# Reshaping a minibinder against a bacterial YHS domain-containing protein

A phenylalanine in a hydrophobic loop is the most distinctive residue of this site on a bacterial YHS domain-containing protein. Facing it is a helical minibinder of 65 residues.

Target: MIQNLKDGIAAQEYDVVSFFDKKPKKGKNSISSFYNEATYYFSTEDNKKRFEESPQSFAPQYGGFCAIAMSEDKQVNPNPKSWEIRDGKLYFFTRLFFGIIDAKRQWIKDPEAKRTLADAAYEKMNS

Starting binder: MFKKILKEFEENIKELKLISSDKKEFKKYLLKALRELKKIAAGDEEAEINEFPKFEKKVEKRIKQ

A model of the two together, with the target as the first chain:
Amino acid sequence: MIQNLKDGIAAQEYDVVSFFDKKPKKGKNSISSFYNEATYYFSTEDNKKRFEESPQSFAPQYGGFCAIAMSEDKQVNPNPKSWEIRDGKLYFFTRLFFGIIDAKRQWIKDPEAKRTLADAAYEKMNS
Amino acid sequence: MFKKILKEFEENIKELKLISSDKKEFKKYLLKALRELKKIAAGDEEAEINEFPKFEKKVEKRIKQ
Repeated sequence: MIQNLKDGIAAQEYDVVSFFDKKPKKGKNSISSFYNEATYYFSTEDNKKRFEESPQSFAPQYGGFCAIAMSEDKQVNPNPKSWEIRDGKLYFFTRLFFGIIDAKRQWIKDPEAKRTLADAAYEKMNS
Repeated sequence: MFKKILKEFEENIKELKLISSDKKEFKKYLLKALRELKKIAAGDEEAEINEFPKFEKKVEKRIKQ
């Protein structure tokens, strides 16, 4: 599966579970788990345990690439400070120039249409 | 402090170039970002008088290419 990894590490070292608590935090390399060929860092042992019980529930959509860029058939590195939980799924978006450019704004205007395109594009990229 | 902001701005210019569909889109967003940076510079005399004008000139030269 195509994933946005740096040195094998997912989500730019963010604790993916922390997004589901609406308090995103960087993880620690001392608290990690391996899933689907990627290393995930966590901010607490509890979050690591939560992840390991259901990793696919917390892993970001589209391999951790920007969801809007994915809807346009592009693999673009996002900024995890621009994120959304929707229908229990974690999405990341491109954010530049202190938020002047933030792809999340395009997403929230019609998230279902964008998600449909992104899902199809990601499936095709992995076929 | 403003120099740190400029450094981050330079990195974001590189990212904007990679994600823009064409030169017109790149120029549009870069100019918008420069206008906001100018507002930030206005809060600091050294930034407003010296640092931002130098940076703006450098970026505008790149846009014309």

That phenylalanine is the target's F97, and its loop also carries L96, F98, I100 and I101. Each mutant is compared with the template, meaning the best design so far. All structures and outcomes here are computed predictions, plausible but untested by experiment.

## N12→L + K58→E

Problem: Say we build in N12→L + K58→E. Gain, loss or no real change in binding?

Solution: A predicted loss. In helix 1, binder N12 touches target L96 and F97 and hydrogen-bonds to the F97 backbone, which a leucine side chain cannot do. Binder K58, in helix 3, has no lasting contact. The mutant cannot be placed reliably.

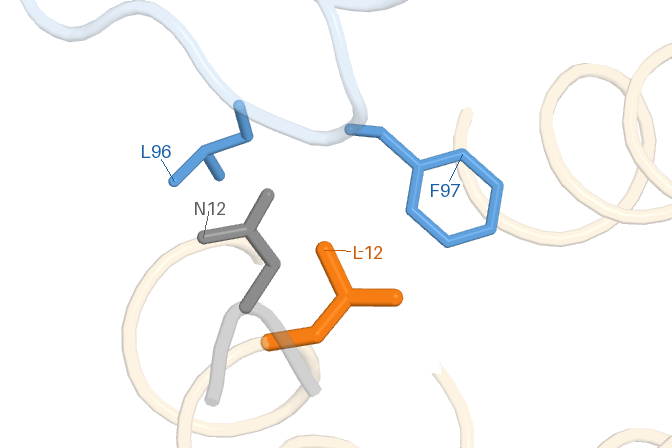
N12→L beside target L96 and F97, with the old side chain gray, the new one orange and target residues blue. The close-ups each come from a single predicted structure, whose polar contacts are dashed; the text counts only contacts that most of the models share.

## N12→F + A33→V

Problem: If the template acquires N12→F + A33→V, which way does binding move?

Solution: Downward, the model predicts, with docking uncertain. Phenylalanine removes the hydrogen-bonding amide, while valine adds bulk where A33, in binder helix 2, meets target F97. Either could be responsible.

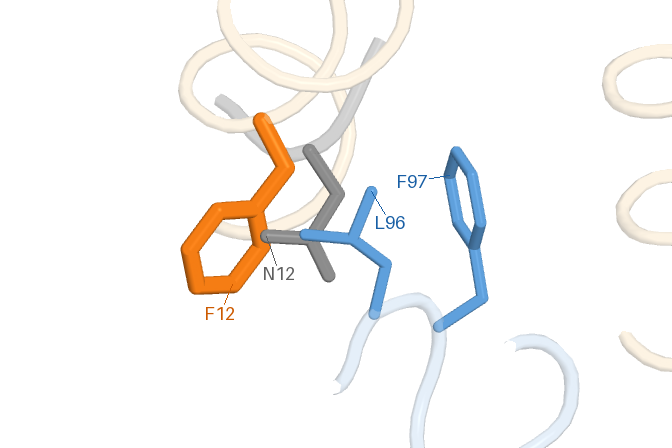
N12→F, overlaid on the template's pose, near target L96 and F97.

## S21→N + A33→R + E36→D

Problem: Would S21→N + A33→R + E36→D hurt the binder's grip?

Solution: Yes, predicted binding weakens greatly, and no clear pose emerges. Arginine brings bulk and charge against target F97, and aspartate shortens the reach toward target I100. Binder S21, in a loop, has no regular contact, but blame cannot be apportioned.

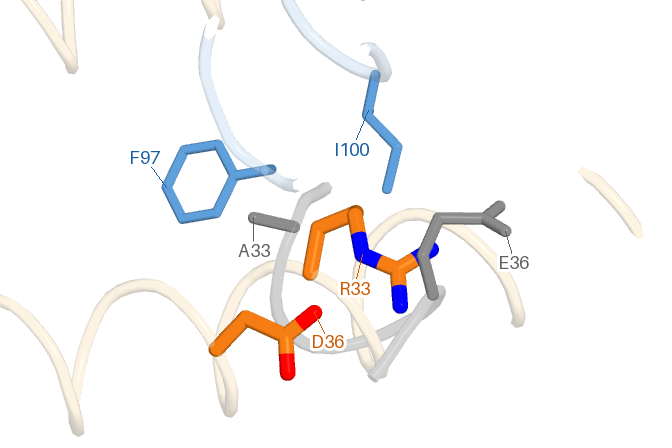
A33→R + E36→D beside target F97 and I100.

## N12→F + Y29→I

Problem: Say we introduce N12→F + Y29→I. Gain, loss or no change?

Solution: A computed loss, with no dependable placement. The binder again gives up its N12 amide, and its helix 2 also loses the ring resting on target I101.

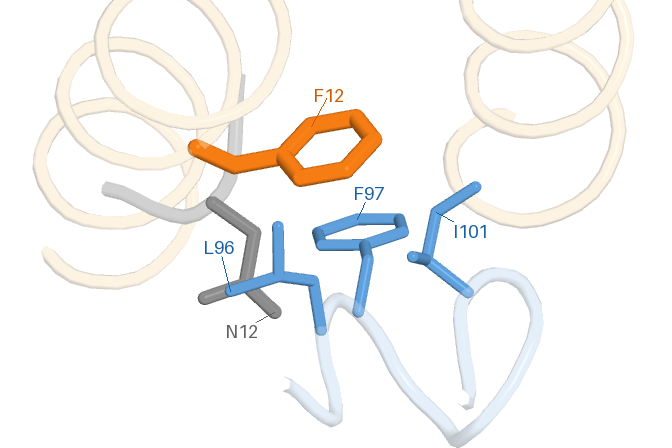
N12→F with target L96, F97 and I101.

## I13→W

Problem: If the template takes on I13→W, where does binding go?

Solution: Downward, by prediction. Binder I13 lies against target F97 from helix 1, and the mutant's docking is unclear. Tryptophan is also hydrophobic, so size or shape is the likely trouble.

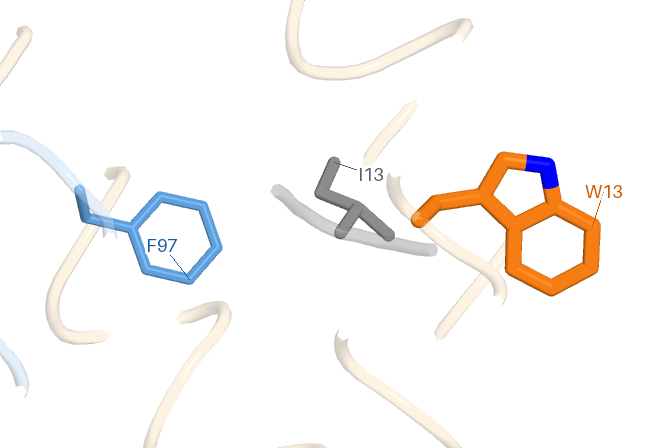
I13→W, overlaid on the template's pose, beside target F97.

## S21→D + Y29→E + K32→Y

Problem: Would S21→D + Y29→E + K32→Y loosen the grip?

Solution: Yes, binding is expected to weaken. In helix 2, binder Y29 and K32 touch target I101 and I100, respectively. Both change while the binder's loop gains a charge, and without a trustworthy pose the cause stays open.

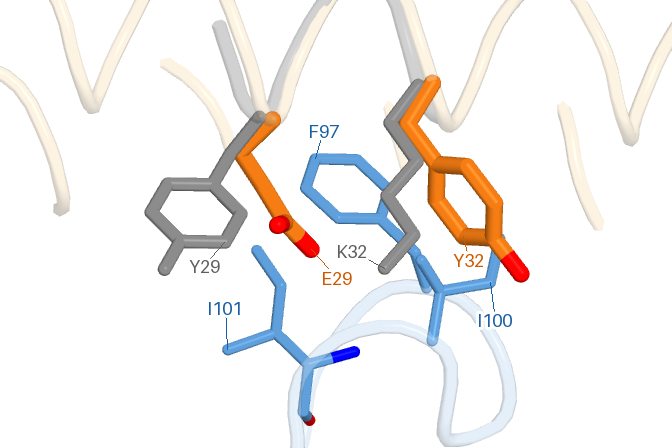
Y29→E + K32→Y, overlaid on the template's pose, near target F97, I100 and I101.

## N12→L

Problem: Say we make N12→L alone. Gain, loss or no change?

Solution: A predicted loss, and the pose becomes uncertain. Leucine is roughly asparagine's size and should suit target L96 and F97, so the missing hydrogen bond to the F97 backbone is the probable cost.

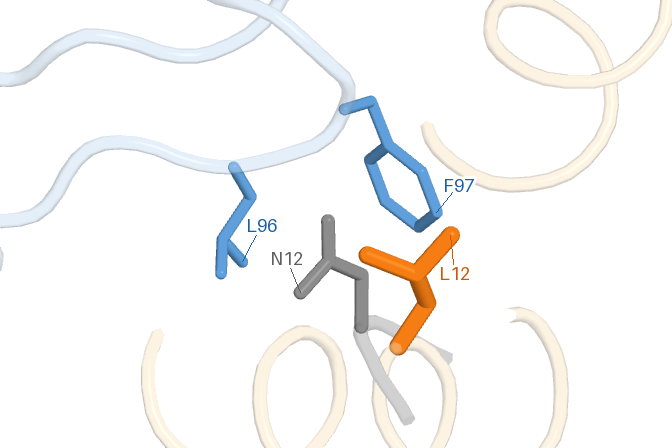
N12→L, overlaid on the template's pose, beside target L96 and F97.

## I19→V

Problem: If the template acquires I19→V, which way does binding move?

Solution: Downward in the model, with no settled pose. Binder I19, late in helix 1, touches target V76. Valine has one carbon fewer and may fall short.

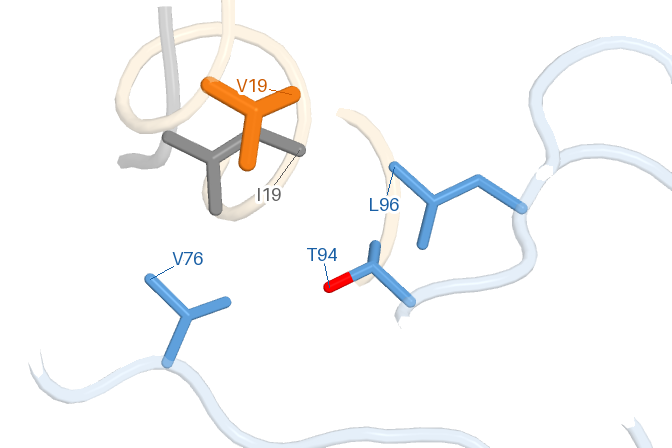
I19→V near target V76, T94 and L96.

## Y29→D

Problem: Would Y29→D hurt the grip?

Solution: No, predicted binding improves, and this mutant becomes the template. Aspartate keeps tyrosine's contact with target I101. Binder L18 now meets target V76, while binder I19 moves from V76 to target A69. Binder K32 comes close to the target's similarly positive R105. An acid may offset that charge, though the contacts do not establish this.

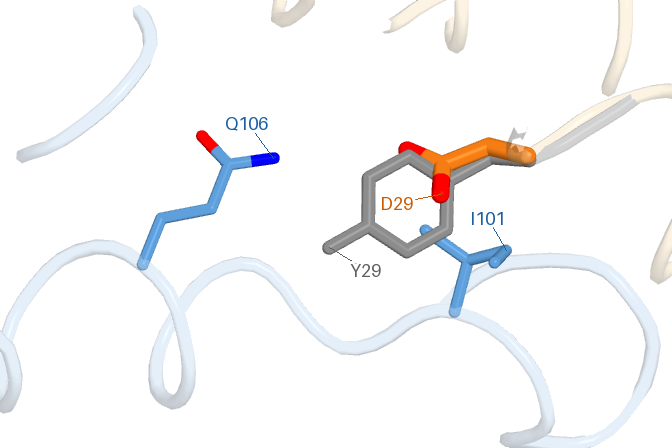
Y29→D near target I101 and Q106, with the old binder overlaid on the new pose.

## I19→V + L30→I

Problem: Say we engineer in I19→V + L30→I. Gain, loss or no change?

Solution: A large predicted loss, with docking unresolved. In the template, binder I19 sits against target A69 and L96, whereas L30, in binder helix 2, only grazes target F97. Valine has already fared poorly alone, but L30→I may contribute.

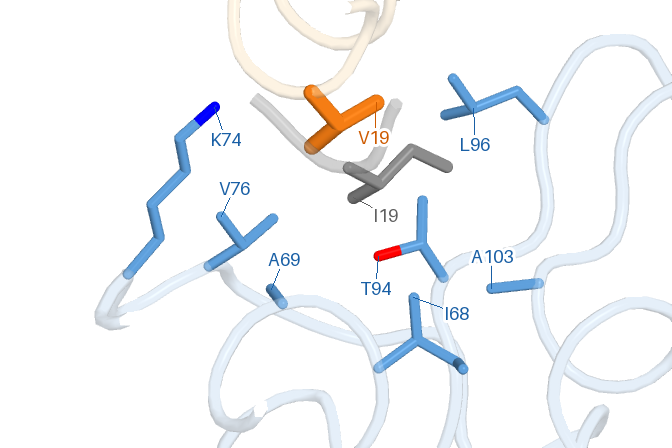
I19→V among target residues including A69, V76 and L96.

## E8→M + K32→Y + E36→Y

Problem: If the template receives E8→M + K32→Y + E36→Y, where does binding go?

Solution: Upward, the model predicts, and all three carry forward. In helix 1, binder M8 keeps the contact with target F98. Binder Y32 stays on target I100 without lysine's charge near R105, and binder Y36 reaches target F98 as well as I100. Less repulsion and broader hydrophobic cover are plausible reasons, but no replacement is isolated.

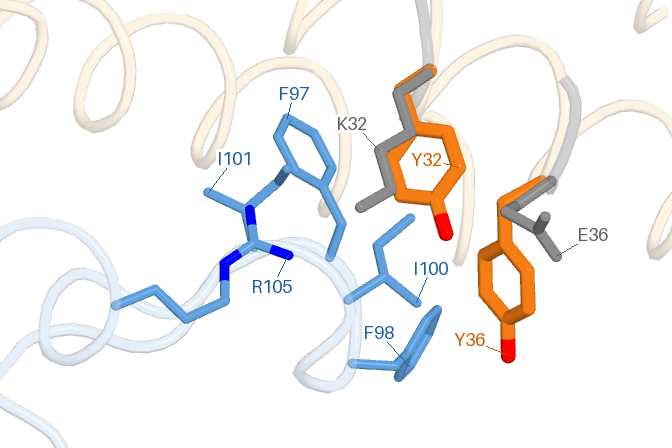
K32→Y + E36→Y with target F97, F98, I100, I101 and R105.

## E15→I + Y32→K

Problem: Would E15→I + Y32→K weaken the grip?

Solution: Yes, predicted binding drops sharply, leaving no reliable pose. Binder E15, in helix 1, touches target L96, and binder Y32 covers target I100. Restoring lysine may revive repulsion with target R105, but this pair cannot separate the two effects.

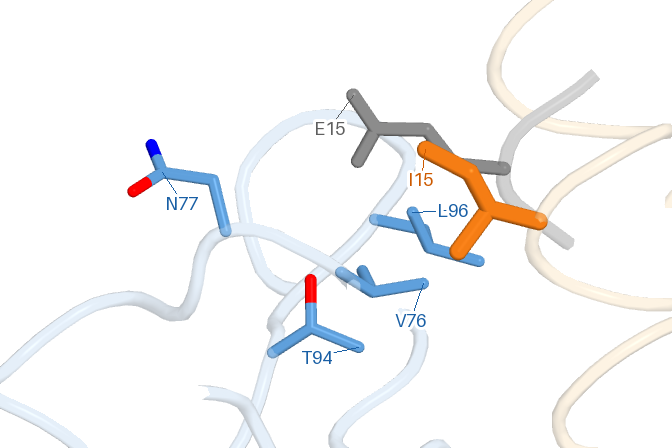
E15→I near target V76, N77, T94 and L96.

## I5→F + F9→I + N12→D

Problem: Say helix 1 receives I5→F + F9→I + N12→D. Gain, loss or no change?

Solution: A large computed loss. Binder F5 still meets target F98, I9 still meets target F97, and D12 retains asparagine's contacts, including the backbone hydrogen bond. The binder shifts, however: its I19 gains target T94, while its Y36 and I40 leave target F98. Uncovering that ring may be the cost.

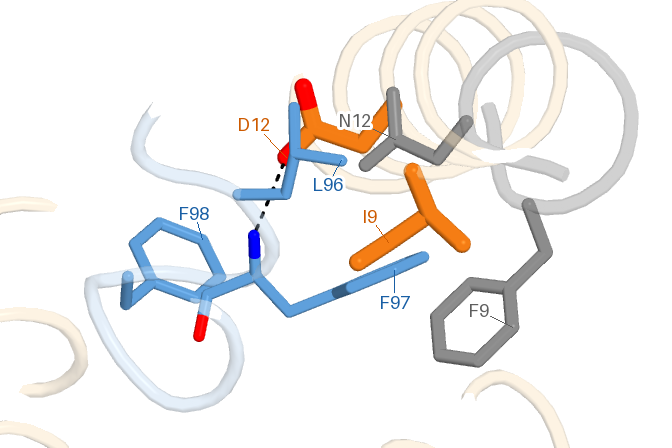
F9→I + N12→D beside target L96, F97 and F98.

## I40→L

Problem: If the template acquires I40→L, which way does binding move?

Solution: Probably nowhere; the prediction is about flat, and the template stays. Either side chain reaches target F98 from helix 2, as suits so mild a replacement. Binder I19 picks up target T94 without evident benefit.

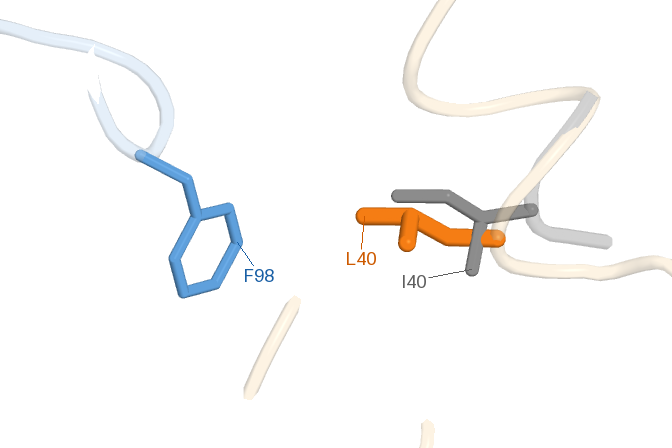
I40→L beside target F98.

## D29→A + Y32→I

Problem: Would D29→A + Y32→I hurt the grip?

Solution: Yes, modelled binding falls steeply. The smaller side chains only brush their target partners, I101 and I100, suggesting that helix 2 needs more reach, and perhaps its acid. Binder L18 trades packing against target K74 for a backbone hydrogen bond, and binder I19 exchanges target A69 for T94.

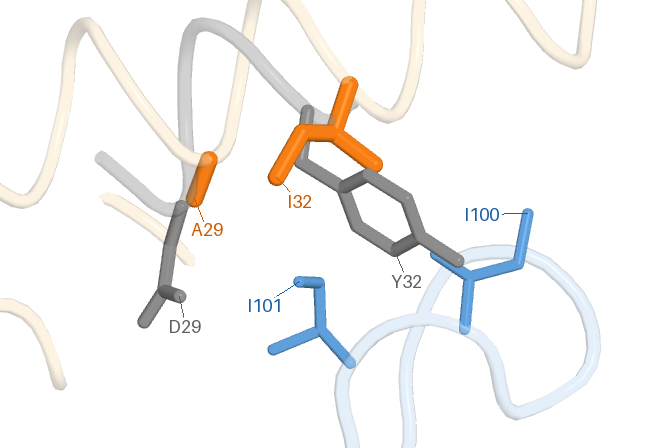
D29→A + Y32→I with target I100 and I101.

## E15→L + I19→F + Y32→W

Problem: Say we introduce E15→L + I19→F + Y32→W. Gain, loss or no change?

Solution: A predicted loss. Binder L15 adds target V76 to L96, and W32 stays on target I100. Binder F19 leaves target A69 for C66, I68, T94, L96 and A103, with backbone hydrogen bonds to R105 and Q106. Binder E25 gains polar links to target Q106 and K109. These richer contacts do not explain the decline.

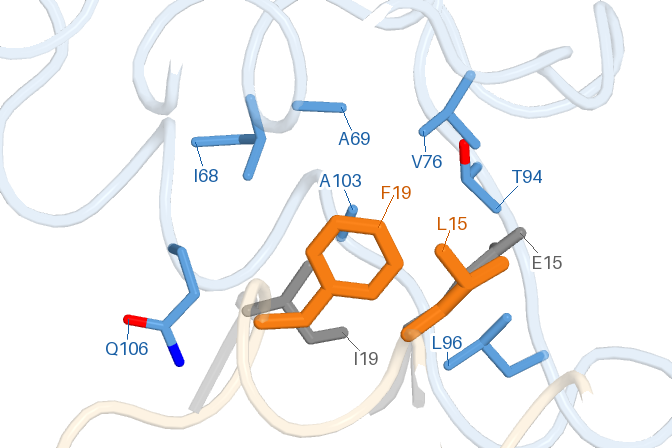
E15→L + I19→F near target I68, V76, T94, L96 and A103, with the old binder overlaid on the new pose.

## M8→E + E15→I

Problem: If the template takes on M8→E + E15→I, where does binding go?

Solution: Upward, by prediction, and both are kept. The binder's restored E8 still touches target F98, while its I15 spans target V76 as well as L96. Binder L18 moves from target V76 to E72, and binder I19 from target A69 to I68 and A103. Isoleucine plausibly suits this nonpolar patch better than glutamate, though neither replacement is tested alone.

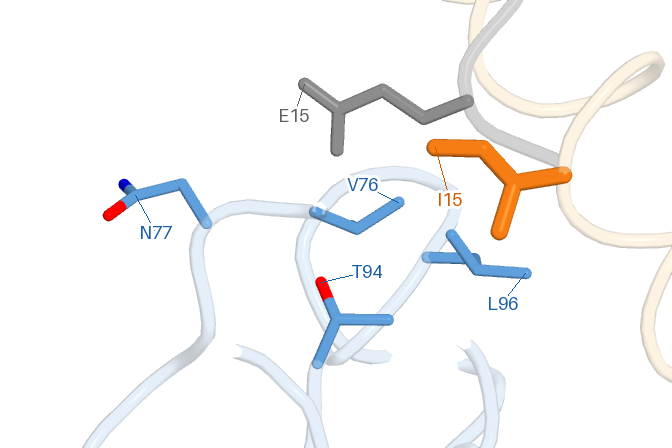
E15→I beside target V76, N77, T94 and L96.

## The best design: E15→I + Y29→D + K32→Y + E36→Y

This last mutant is the best overall, with a confidently modelled interface and far better predicted binding than the start.

Final binder: MFKKILKEFEENIKILKLISSDKKEFKKDLLYALRYLKKIAAGDEEAEINEFPKFEKKVEKRIKQ

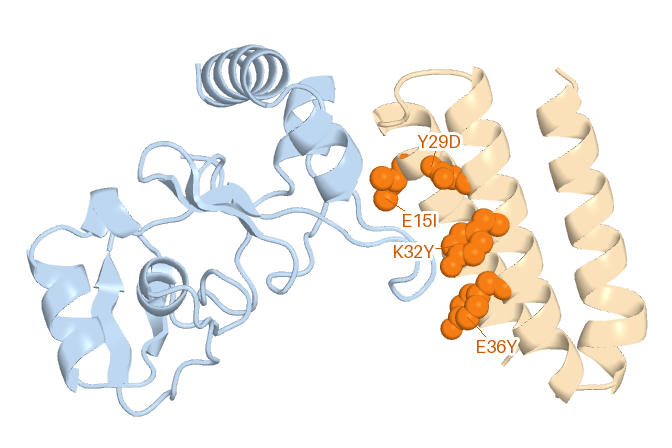
The final complex, with the target pale blue, the binder pale orange and side chains that differ from the start as orange spheres.

## What this target wants

The predictions favor hydrophobic cover for the target's loop, built around one polar anchor: binder N12, hydrogen-bonded to the F97 backbone. Binder F9, I13, L16 and the small A33 surround target F97, while binder I5, E8 and F9 meet F98. Tyrosines at binder positions 32 and 36 cover target I100, and isoleucine at 15 bridges target V76 and L96, though these three are supported only in combinations.

At the edge, the predictions favor isoleucine at binder position 19 and acids facing the target's basic helix. In the final model, binder D29 and E25 form salt bridges with target R105 and K109, respectively.

They disfavor a hydrophobic residue at binder position 12, tryptophan at 13 and valine at 19. Combined replacements also caution against enlarging A33, trimming positions 29 and 32, or returning lysine to 32. Extra contacts alone do not promise stronger predicted binding.